# Designing a nanobody against an Ilumatobacter anti-sigma factor antagonist

The target, an anti-sigma factor antagonist from Ilumatobacter (possibly one domain of it): MDHQSDPSVDDLSVEADGNRLLVRGEIDAHTAPRLGQALEAIDGDVVLDLSETDFVDSSGLRVLVQHHQAFAARNSSMVIADPSSPVERVFELSSLDDFFDIRHS

The starting nanobody: EVQLVESGGGLVQAGDSLRLSCTASGRTSNIYSIAWFRQAPGKEREFVSVINWKDGIADYADSVRGRFSISADSAKNTVYLQMNSLKPEDTAVYYCAVDLVFQEGPSEDEEDYQHWGQGTQVTVSS

The two are predicted to dock like this:
């Protein structure tokens, strides 16, 4: 992965395979809008694979909460799959681990 | 998880007062703010009031400002909504909700709240 030298440049990729989104890198104030846009493009249920996500801050958590609610409002689900250890820790410390639909494979 | 239980609803006359309570239990250490929303029959749920859990700063919808007052008792994990000068237009199911995610100031958007109470009915007869 080719990184630019600007320290504010994000290191986020979102790869779609049908309704599965694989998220690599960091979800923060600079990158969360791109994740939101990818989630908005999904029709029906989504599987959000966070196994290669290295970091989530409060801006990232807000986007995840908002989209969880948006999917539920249209009778769909946002399933979070295999969150990485640091991301799972953030969910636990914020008490969101029992709010999100988290699956481990 | 966080669980919320509202109480204090009832039937009152226009001009009366009522105090609602919202008691939080479970994993309450990370609460950022608690808000009240209400939903009248056939209407969308609307913001009423919010209080920041740590600094006690409050905000209100314009329709209730000056009549309603929100407060918190952190020792009891309870938020109160004092509703004065009640009008028939205040008739609704009142819900409390908790926001666990820090951001700049408390939110008026219901989608920012993760856990909700069951609601308590307030009916104001003319």
């Amino acid at each position: 992965m080719d990184h630019q030298s600007d320290p504010s440049v994000d290191d986020l990729s979102v790869e779609a395979d049908g309704n599965r989104l694989l998220v690599r890198g960091e979800i923060d104030a600079h990158t969360a809008p791109r994740l939101g846009q990818a989630l908005e493009a999904i029709d029906g249920d989504v599987v959000l694979d966070l196994s290669e996500t290295d970091f989530v801050d409060s801006s990232g958590l807000r986007v995840l909460v908002q989209h969880h609610q948006a999917f539920a409002a249209r009778n769909s689900s946002m399933v979070i799959a295999d969150p990485s250890s640091p991301v799972e820790r953030v969910f636990e410390l914020s008490s969101l681990d029992d709010f999100f639909d988290i699956r481990h494979s | 998880e966080v669980q919320l239980v509202e109480s204090g609803g009832g039937l009152v006359q226009a001009g009366d007062s009522l105090r609602l309570s919202c008691t939080a239990s479970g994993r309450t250490s990370n609460i950022y703010s608690i808000a009240w929303f209400r939903q009248a029959p056939g209407k969308e749920r609307e913001f009423v009031s919010v209080i920041n859990w740590k600094d006690g700063i409050a905000d209100y919808a314009d329709s209730v400002r000056g009549r309603f007052s929100i407060s918190a008792d952190s020792a009891k994990n309870t938020v109160y909504l004092q509703m004065n000068s009640l009008k028939p237009e205040d008739t609704a199911v009142y819900y409390c909700a908790v926001d666990l995610v820090f951001q700049e100031g408390p939110s008026e958007d219901e989608e920012d709240y993760q856990h909700w109470g069951q609601g308590t009915q307030v009916t104001v007869s003319s």

The site on the target includes helical residues from Ser58 to Ala73 and from Glu92 to Ser94, plus the loop from Ser95 to Phe99. Residues are numbered sequentially along each chain, without an antibody numbering scheme. All structures and outcomes here are model predictions, and experiments might tell a different story. Each design is compared with the parent sequence, meaning the best so far, beginning with a nanobody that the model cannot confidently place on the target.

1. What does Tyr113→Asn do in the nanobody's CDR3 loop? With the parent's placement uncertain, the tyrosine has no reliable contacts. Predicted binding is weaker. The variant is not placed reliably either, so no contact explains the difference, and Tyr113 stays.

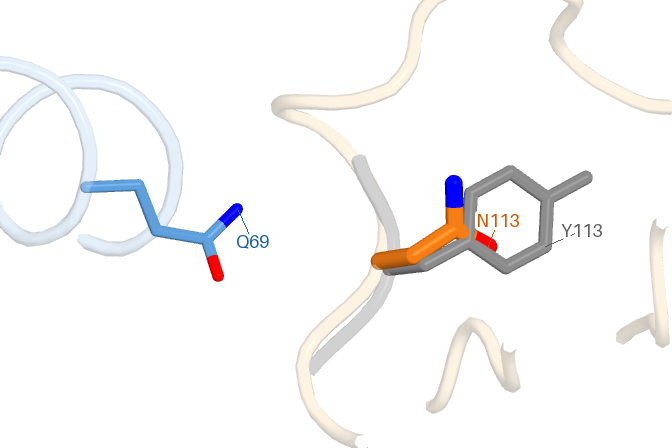
Tyr113→Asn near target Gln69, with the old side chain gray, the new one orange and the target blue, as in all close-ups. In every panel, a dashed line is a polar contact in that particular model; the text goes by what most predictions agree on, which may be fewer bonds.

2. How does Glu111→Tyr, also in CDR3, compare? The glutamate likewise has no dependable partner. This mutation is predicted to boost binding greatly. The nanobody now takes a well-defined position, with Tyr111 resting against the target's Gln66, Gln69 and Ala70. A broad aromatic ring probably covers this uncharged helical surface better than a flexible carboxylate does. This design becomes the parent sequence.

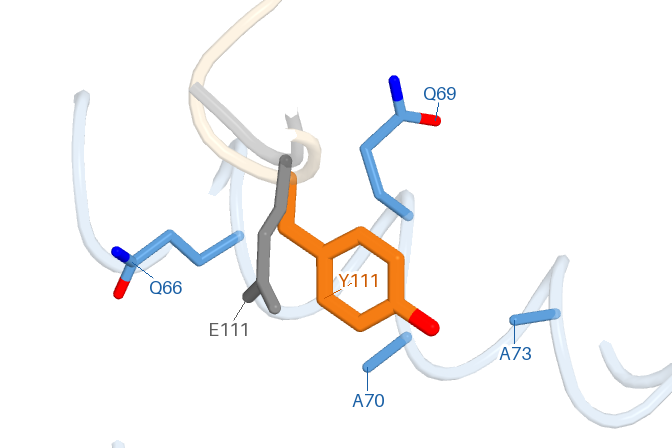
Glu111→Tyr with target Gln66, Gln69, Ala70 and Ala73.

3. What follows from Arg27→Ser in CDR1? The arginine forms salt bridges with the target's Asp97 and Asp98, hydrogen-bonds to the backbone of Glu92 and lies against Ser95. The predicted effect is negative. The serine only grazes Ser95, and presumably lacks both the reach and the positive charge to engage this acidic loop. Arg27 is retained.

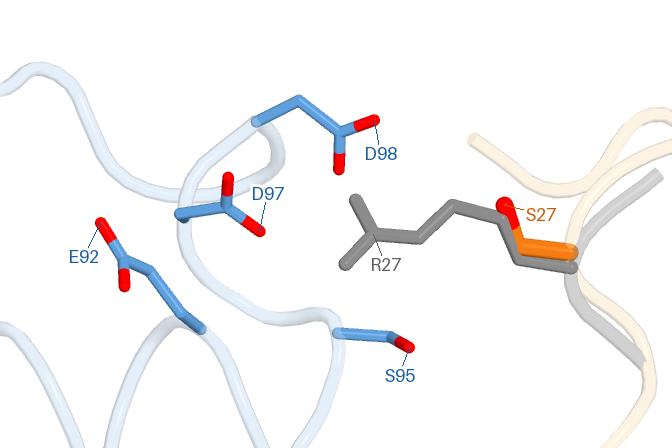
Arg27→Ser with target Glu92, Ser95, Asp97 and Asp98.

4. How does the nanobody respond to Asp112→Gly in CDR3? The aspartate sits against the target's Arg62 and Gln66 and hydrogen-bonds to the latter. The mutation is computed to be highly unfavorable, and the model can no longer settle on a placement. Glycine removes an acidic group from beside an arginine and loosens the backbone, and either could contribute. The parent stands.

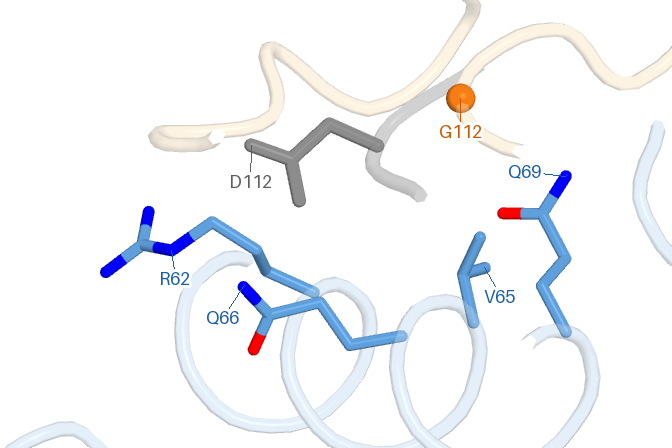
Asp112→Gly with target Arg62, Val65, Gln66 and Gln69.

5. What about Asp112→Leu, a nonpolar side chain at the same spot beside the target's Arg62 and Gln66? Predicted binding is much weaker, again with no reliable placement. Leucine branches much as aspartate does but carries no charge or hydrogen-bonding group, which suggests that filling the space is not enough. Asp112 stays.

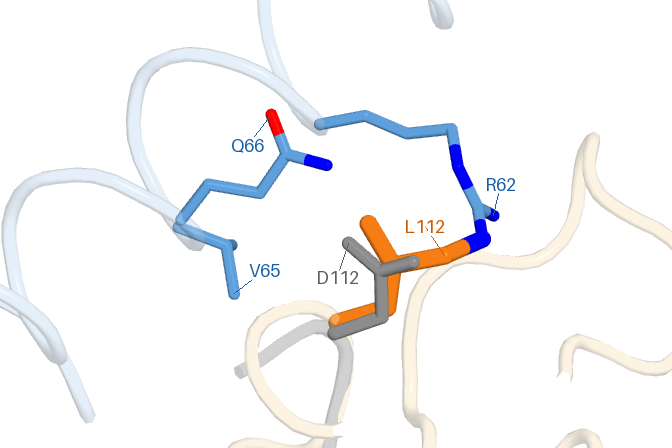
Asp112→Leu with target Arg62, Val65 and Gln66.

6. What happens when Asp112→Trp puts a large ring system where the aspartate meets the target's Arg62 and Gln66? This is predicted to diminish binding sharply, leaving the complex ill-defined. Tryptophan can stack on arginine in other settings, but here it may be too bulky, and it lacks the negative charge. It is not adopted.

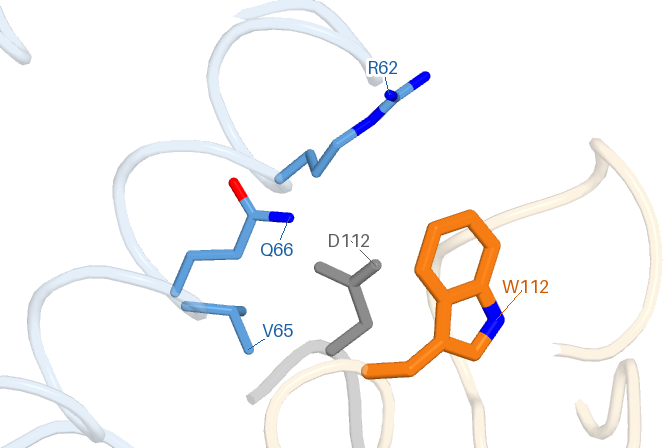
Asp112→Trp with target Arg62, Val65 and Gln66.

7. How does Tyr111→His fare, exchanging one ring for another? The tyrosine covers the target's Gln66, Gln69 and Ala70. Predicted binding is weaker. Histidine makes only glancing contact with Val65, Gln66 and Gln69, and the nanobody's neighboring Asp112 loses its packing against Gln66. The smaller, more polar ring probably seats this stretch of CDR3 less snugly on the helix, so Tyr111 is kept.

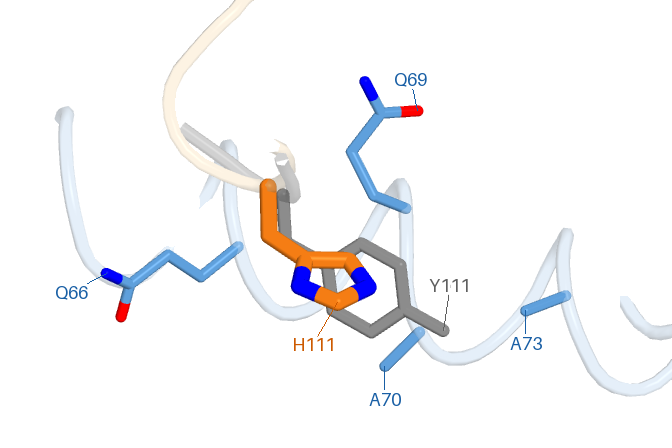
Tyr111→His with target Gln66, Gln69, Ala70 and Ala73.

8. What is the effect of swapping isomers with Leu100→Ile? This CDR3 leucine nestles against the target's Ser95 and Leu96. The predicted effect is strongly negative, and the nanobody's position becomes uncertain. Isoleucine is similarly hydrophobic but branches closer to the backbone, so the fit seems to depend on leucine's particular shape. Leu100 stays.

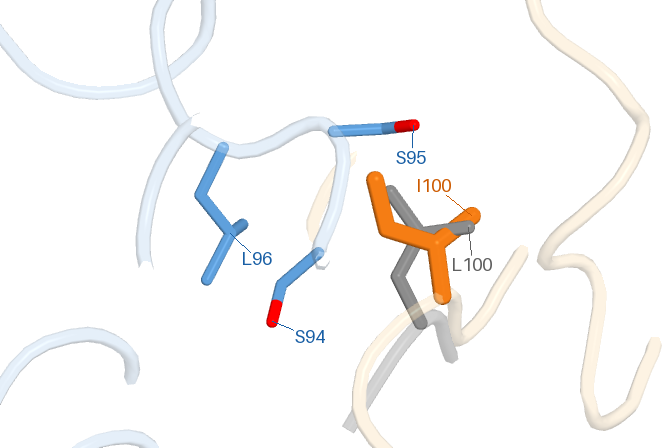
Leu100→Ile with target Ser94, Ser95 and Leu96.

9. And Leu100→Pro, at the same contact with the target's Ser95 and Leu96? It is computed to be very unfavorable, with no trustworthy arrangement of the complex. Proline has less reach than leucine and restricts the backbone, so it may both vacate the contact and distort CDR3. The parent is unchanged.

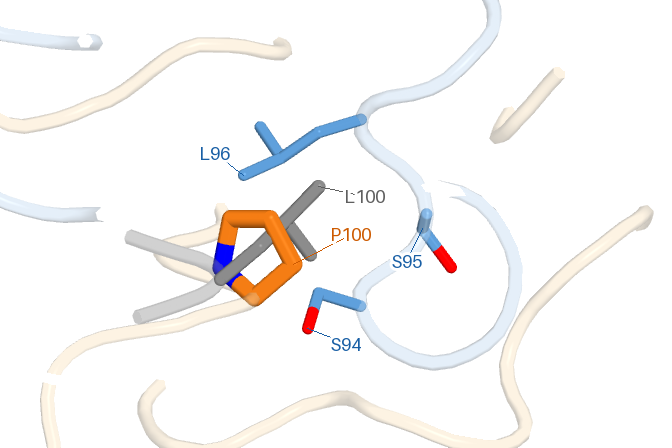
Leu100→Pro with target Ser94, Ser95 and Leu96.

10. What does Gln114→Ile do in CDR3? The glutamine lies against three hydrophobic target residues, Val65, Leu96 and Phe99. Predicted binding is far weaker, and the model loses its clear placement. Nonpolar surroundings might seem to invite isoleucine, but the longer glutamine, unbranched near the backbone, may reach between these residues in a way isoleucine cannot. Gln114 remains.

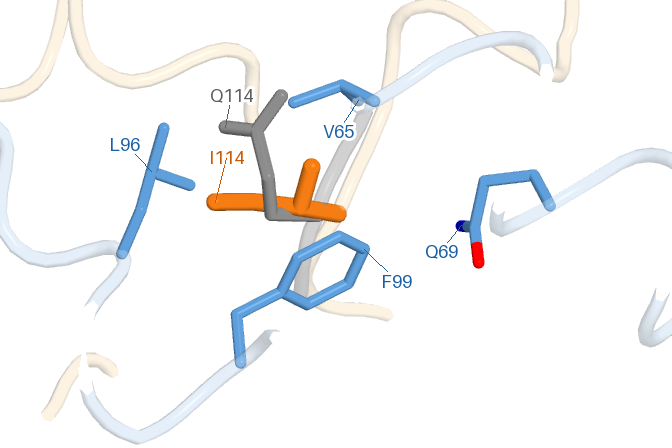
Gln114→Ile with target Val65, Gln69, Leu96 and Phe99.

11. How does Gln103→Asp in CDR3 affect the design? The glutamine rests against the target's Arg62. The predicted effect is strongly positive. Asp103 forms a salt bridge with that arginine, and the nanobody's Asp112 gains a backbone hydrogen bond to it. Replacing a neutral contact with a charge pair probably helps organize the loop around Arg62. The mutation joins Tyr111 in the new parent sequence.

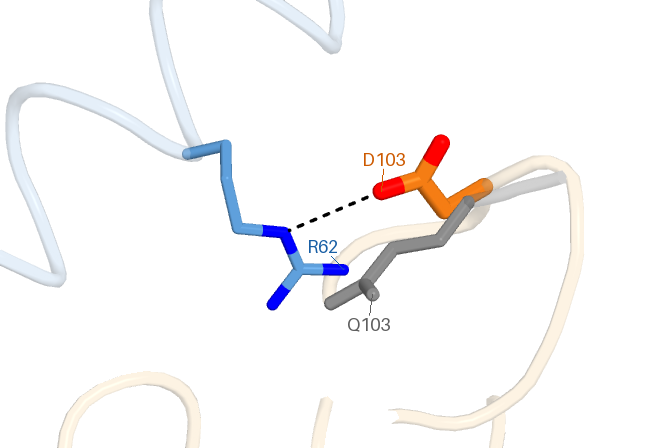
Gln103→Asp with target Arg62.

12. What comes of Asp103→Leu, where the aspartate pairs with the target's Arg62? The mutation is predicted to diminish binding. Leucine still lies against the arginine, and the nanobody's Phe102 gains a backbone hydrogen bond to the target's Ser58, but the salt bridge and Asp112's backbone bond to Arg62 are gone. Both neutral residues tried here trail aspartate, pointing to charge as the useful feature. Asp103 is kept.

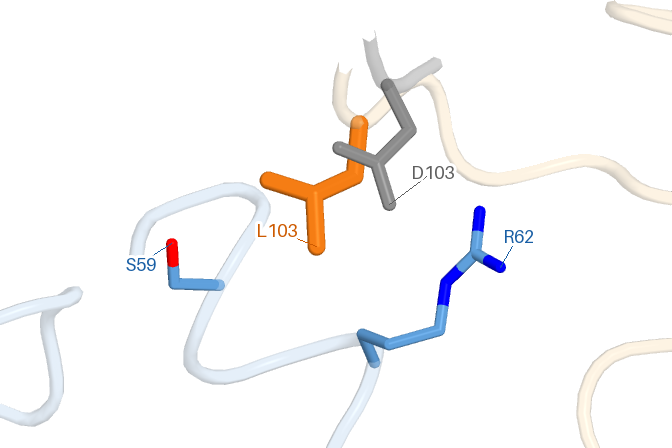
Asp103→Leu with target Ser59 and Arg62.

13. How does Asp112→Pro play out? In this parent, the aspartate lies against the target's Arg62 and Gln66, engaging the first through a salt bridge and a backbone hydrogen bond and the second through a hydrogen bond. Predicted binding is much weaker, and no dependable complex emerges. Proline offers no carboxylate and may also bend the backbone away from Arg62. Asp112 stays.

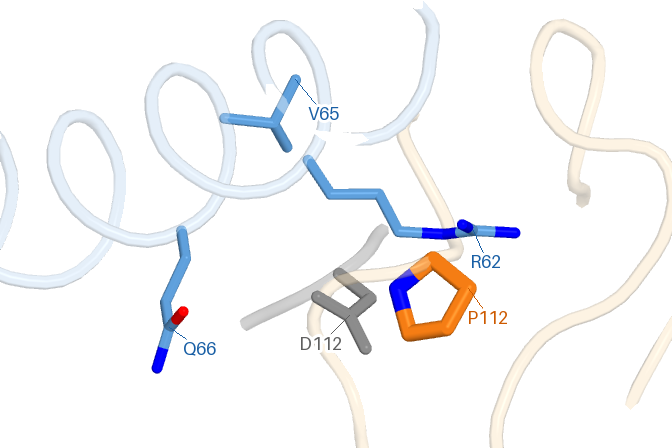
Asp112→Pro with target Arg62, Val65 and Gln66.

14. What does Asn30→Ala change in CDR1? The asparagine hydrogen-bonds to the target's Ser95 and the backbone of Leu93, while touching Ser94. The result is computed to be strongly unfavorable. Alanine merely brushes Ser94 and Ser95. The amide likely fastens CDR1 where the target's helix turns into a loop, something a methyl group cannot do. Asn30 is retained.

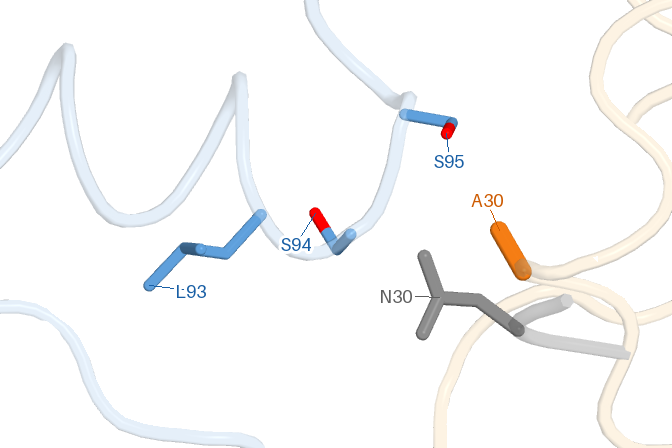
Asn30→Ala with target Leu93, Ser94 and Ser95.

15. What is the result of Asp109→Asn in CDR3, which keeps the shape and removes the charge? The aspartate hydrogen-bonds to the target's Gln66. Predicted binding is stronger, even though the asparagine has only faint contact with Gln66. The contacts do not explain the gain. One possibility is less repulsion within a very acidic stretch of CDR3. This design becomes the parent sequence.

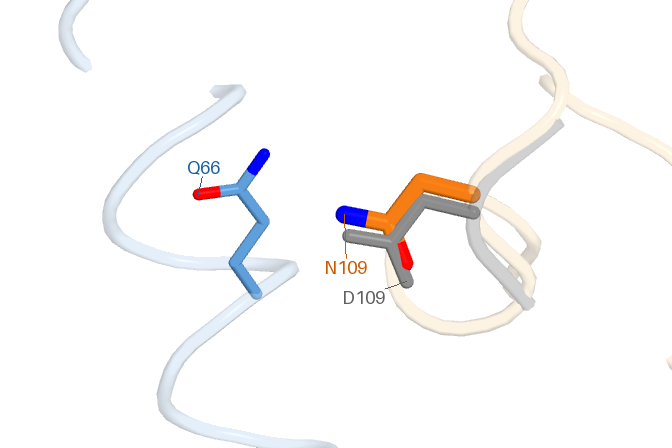
Asp109→Asn with target Gln66.

16. How does Leu100→Glu compare, placing a charge where leucine meets the target's Ser95 and Leu96? It is predicted to diminish binding severely, and the nanobody has no settled position. Burying a carboxylate against Leu96 would probably be costly. Together with isoleucine and proline, this suggests the position needs both leucine's nonpolar character and its shape. Leu100 stays.

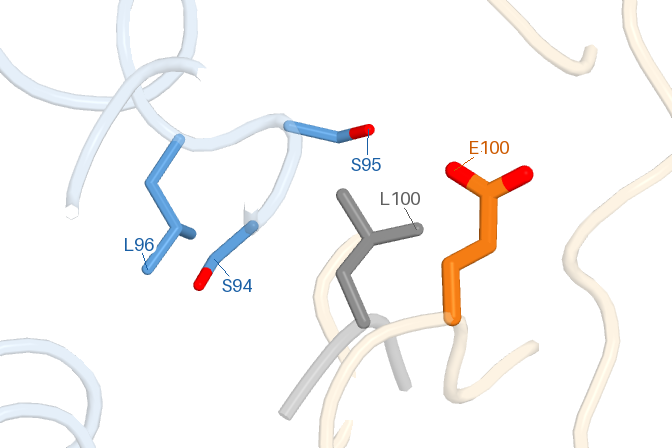
Leu100→Glu with target Ser94, Ser95 and Leu96.

17. What happens with Asp112→His, a polar ring in place of the aspartate that bonds to the target's Arg62 and Gln66? The predicted effect is strongly negative. Histidine holds no consistent contact with the target. Farther away, the nanobody's Glu1 loses its packing on the target's Asp98, and Asn30 its packing on Ser94. These distant losses suggest that Asp112 helps orient the whole nanobody, and it is kept.

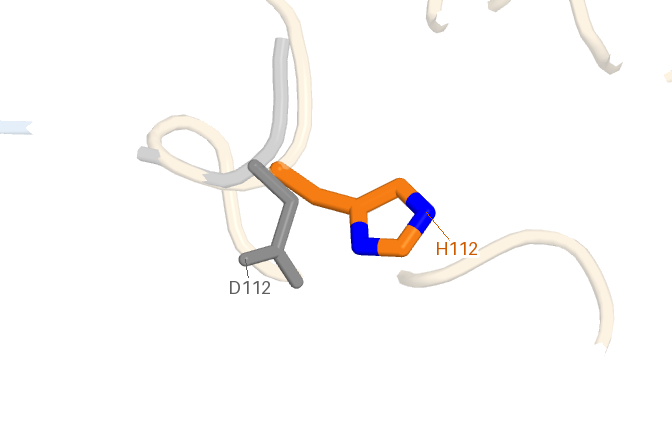
Asp112→His, with the parent nanobody superimposed on the variant's pose.

18. How does Asp112→Thr fare, with a small hydroxyl-bearing side chain at the contact with the target's Arg62 and Gln66? Predicted binding is far weaker. Threonine keeps a hydrogen bond to Gln66 but lets go of Arg62. The nanobody's Glu104 replaces Asp103 as a salt-bridge partner of that arginine, and Tyr111 reaches the target's Ala73, while Glu1 and Asn30 again lose their packing. A bond to Gln66 appears insufficient without a carboxylate here facing Arg62. The parent stands.

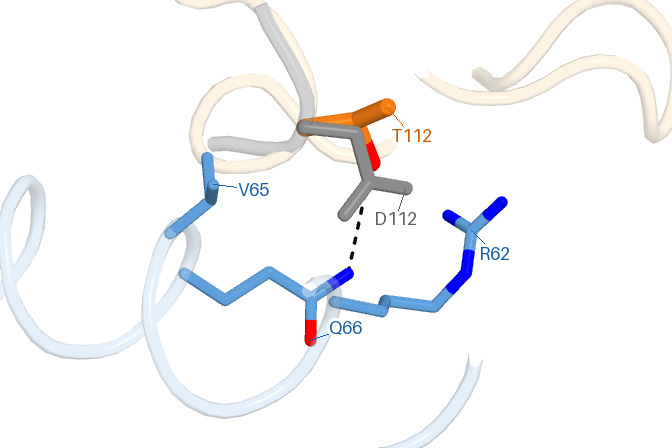
Asp112→Thr with target Arg62, Val65 and Gln66.

The best design overall is number 15, carrying Glu111→Tyr, Gln103→Asp and Asp109→Asn. Its interface is modelled with confidence, and its predicted binding is far stronger than that of the starting nanobody.

Its sequence: EVQLVESGGGLVQAGDSLRLSCTASGRTSNIYSIAWFRQAPGKEREFVSVINWKDGIADYADSVRGRFSISADSAKNTVYLQMNSLKPEDTAVYYCAVDLVFDEGPSENEYDYQHWGQGTQVTVSS

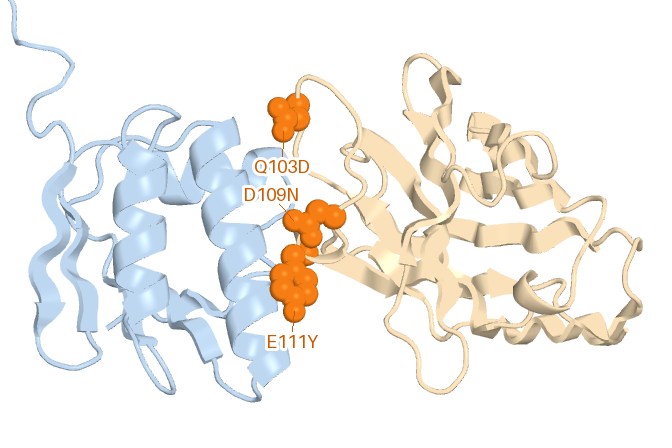
The final complex, with the target pale blue, the nanobody pale orange and the side chains that differ from the start as orange spheres.

What does this target want from a binder? The predictions favor acidic side chains around its Arg62, supplied by the nanobody's Asp99, Asp103 and Asp112. Asp112 also bonds to Gln66, and every replacement tried, whether small, nonpolar, aromatic or polar, is computed to be very unfavorable. The preference for negative charge is local, since position 109 does better with neutral asparagine. Along the same target helix, Gln66, Gln69 and Ala70 favor a broad ring at nanobody position 111, where tyrosine outperforms histidine and glutamate.

At the hydrophobic patch around the target's Leu96, the predictions favor the shapes of the nanobody's Leu100 and Gln114. The target's Leu93 backbone and Ser95 suit a hydrogen-bonding amide at position 30, and its Asp97 and Asp98 suit a long, positive side chain at 27. The nanobody's Glu1, Val101 and His115 also make contact but, like Asp99, are untested, while Tyr113 bonds to the target's Gln69 through its backbone.

On these predictions, the changes to avoid are removing the charge at nanobody position 103 or 112, shortening the side chains at 27 and 30, putting proline or glutamate at 100, and assuming that isoleucine will fit at 100 or 114 just because the neighbors are nonpolar.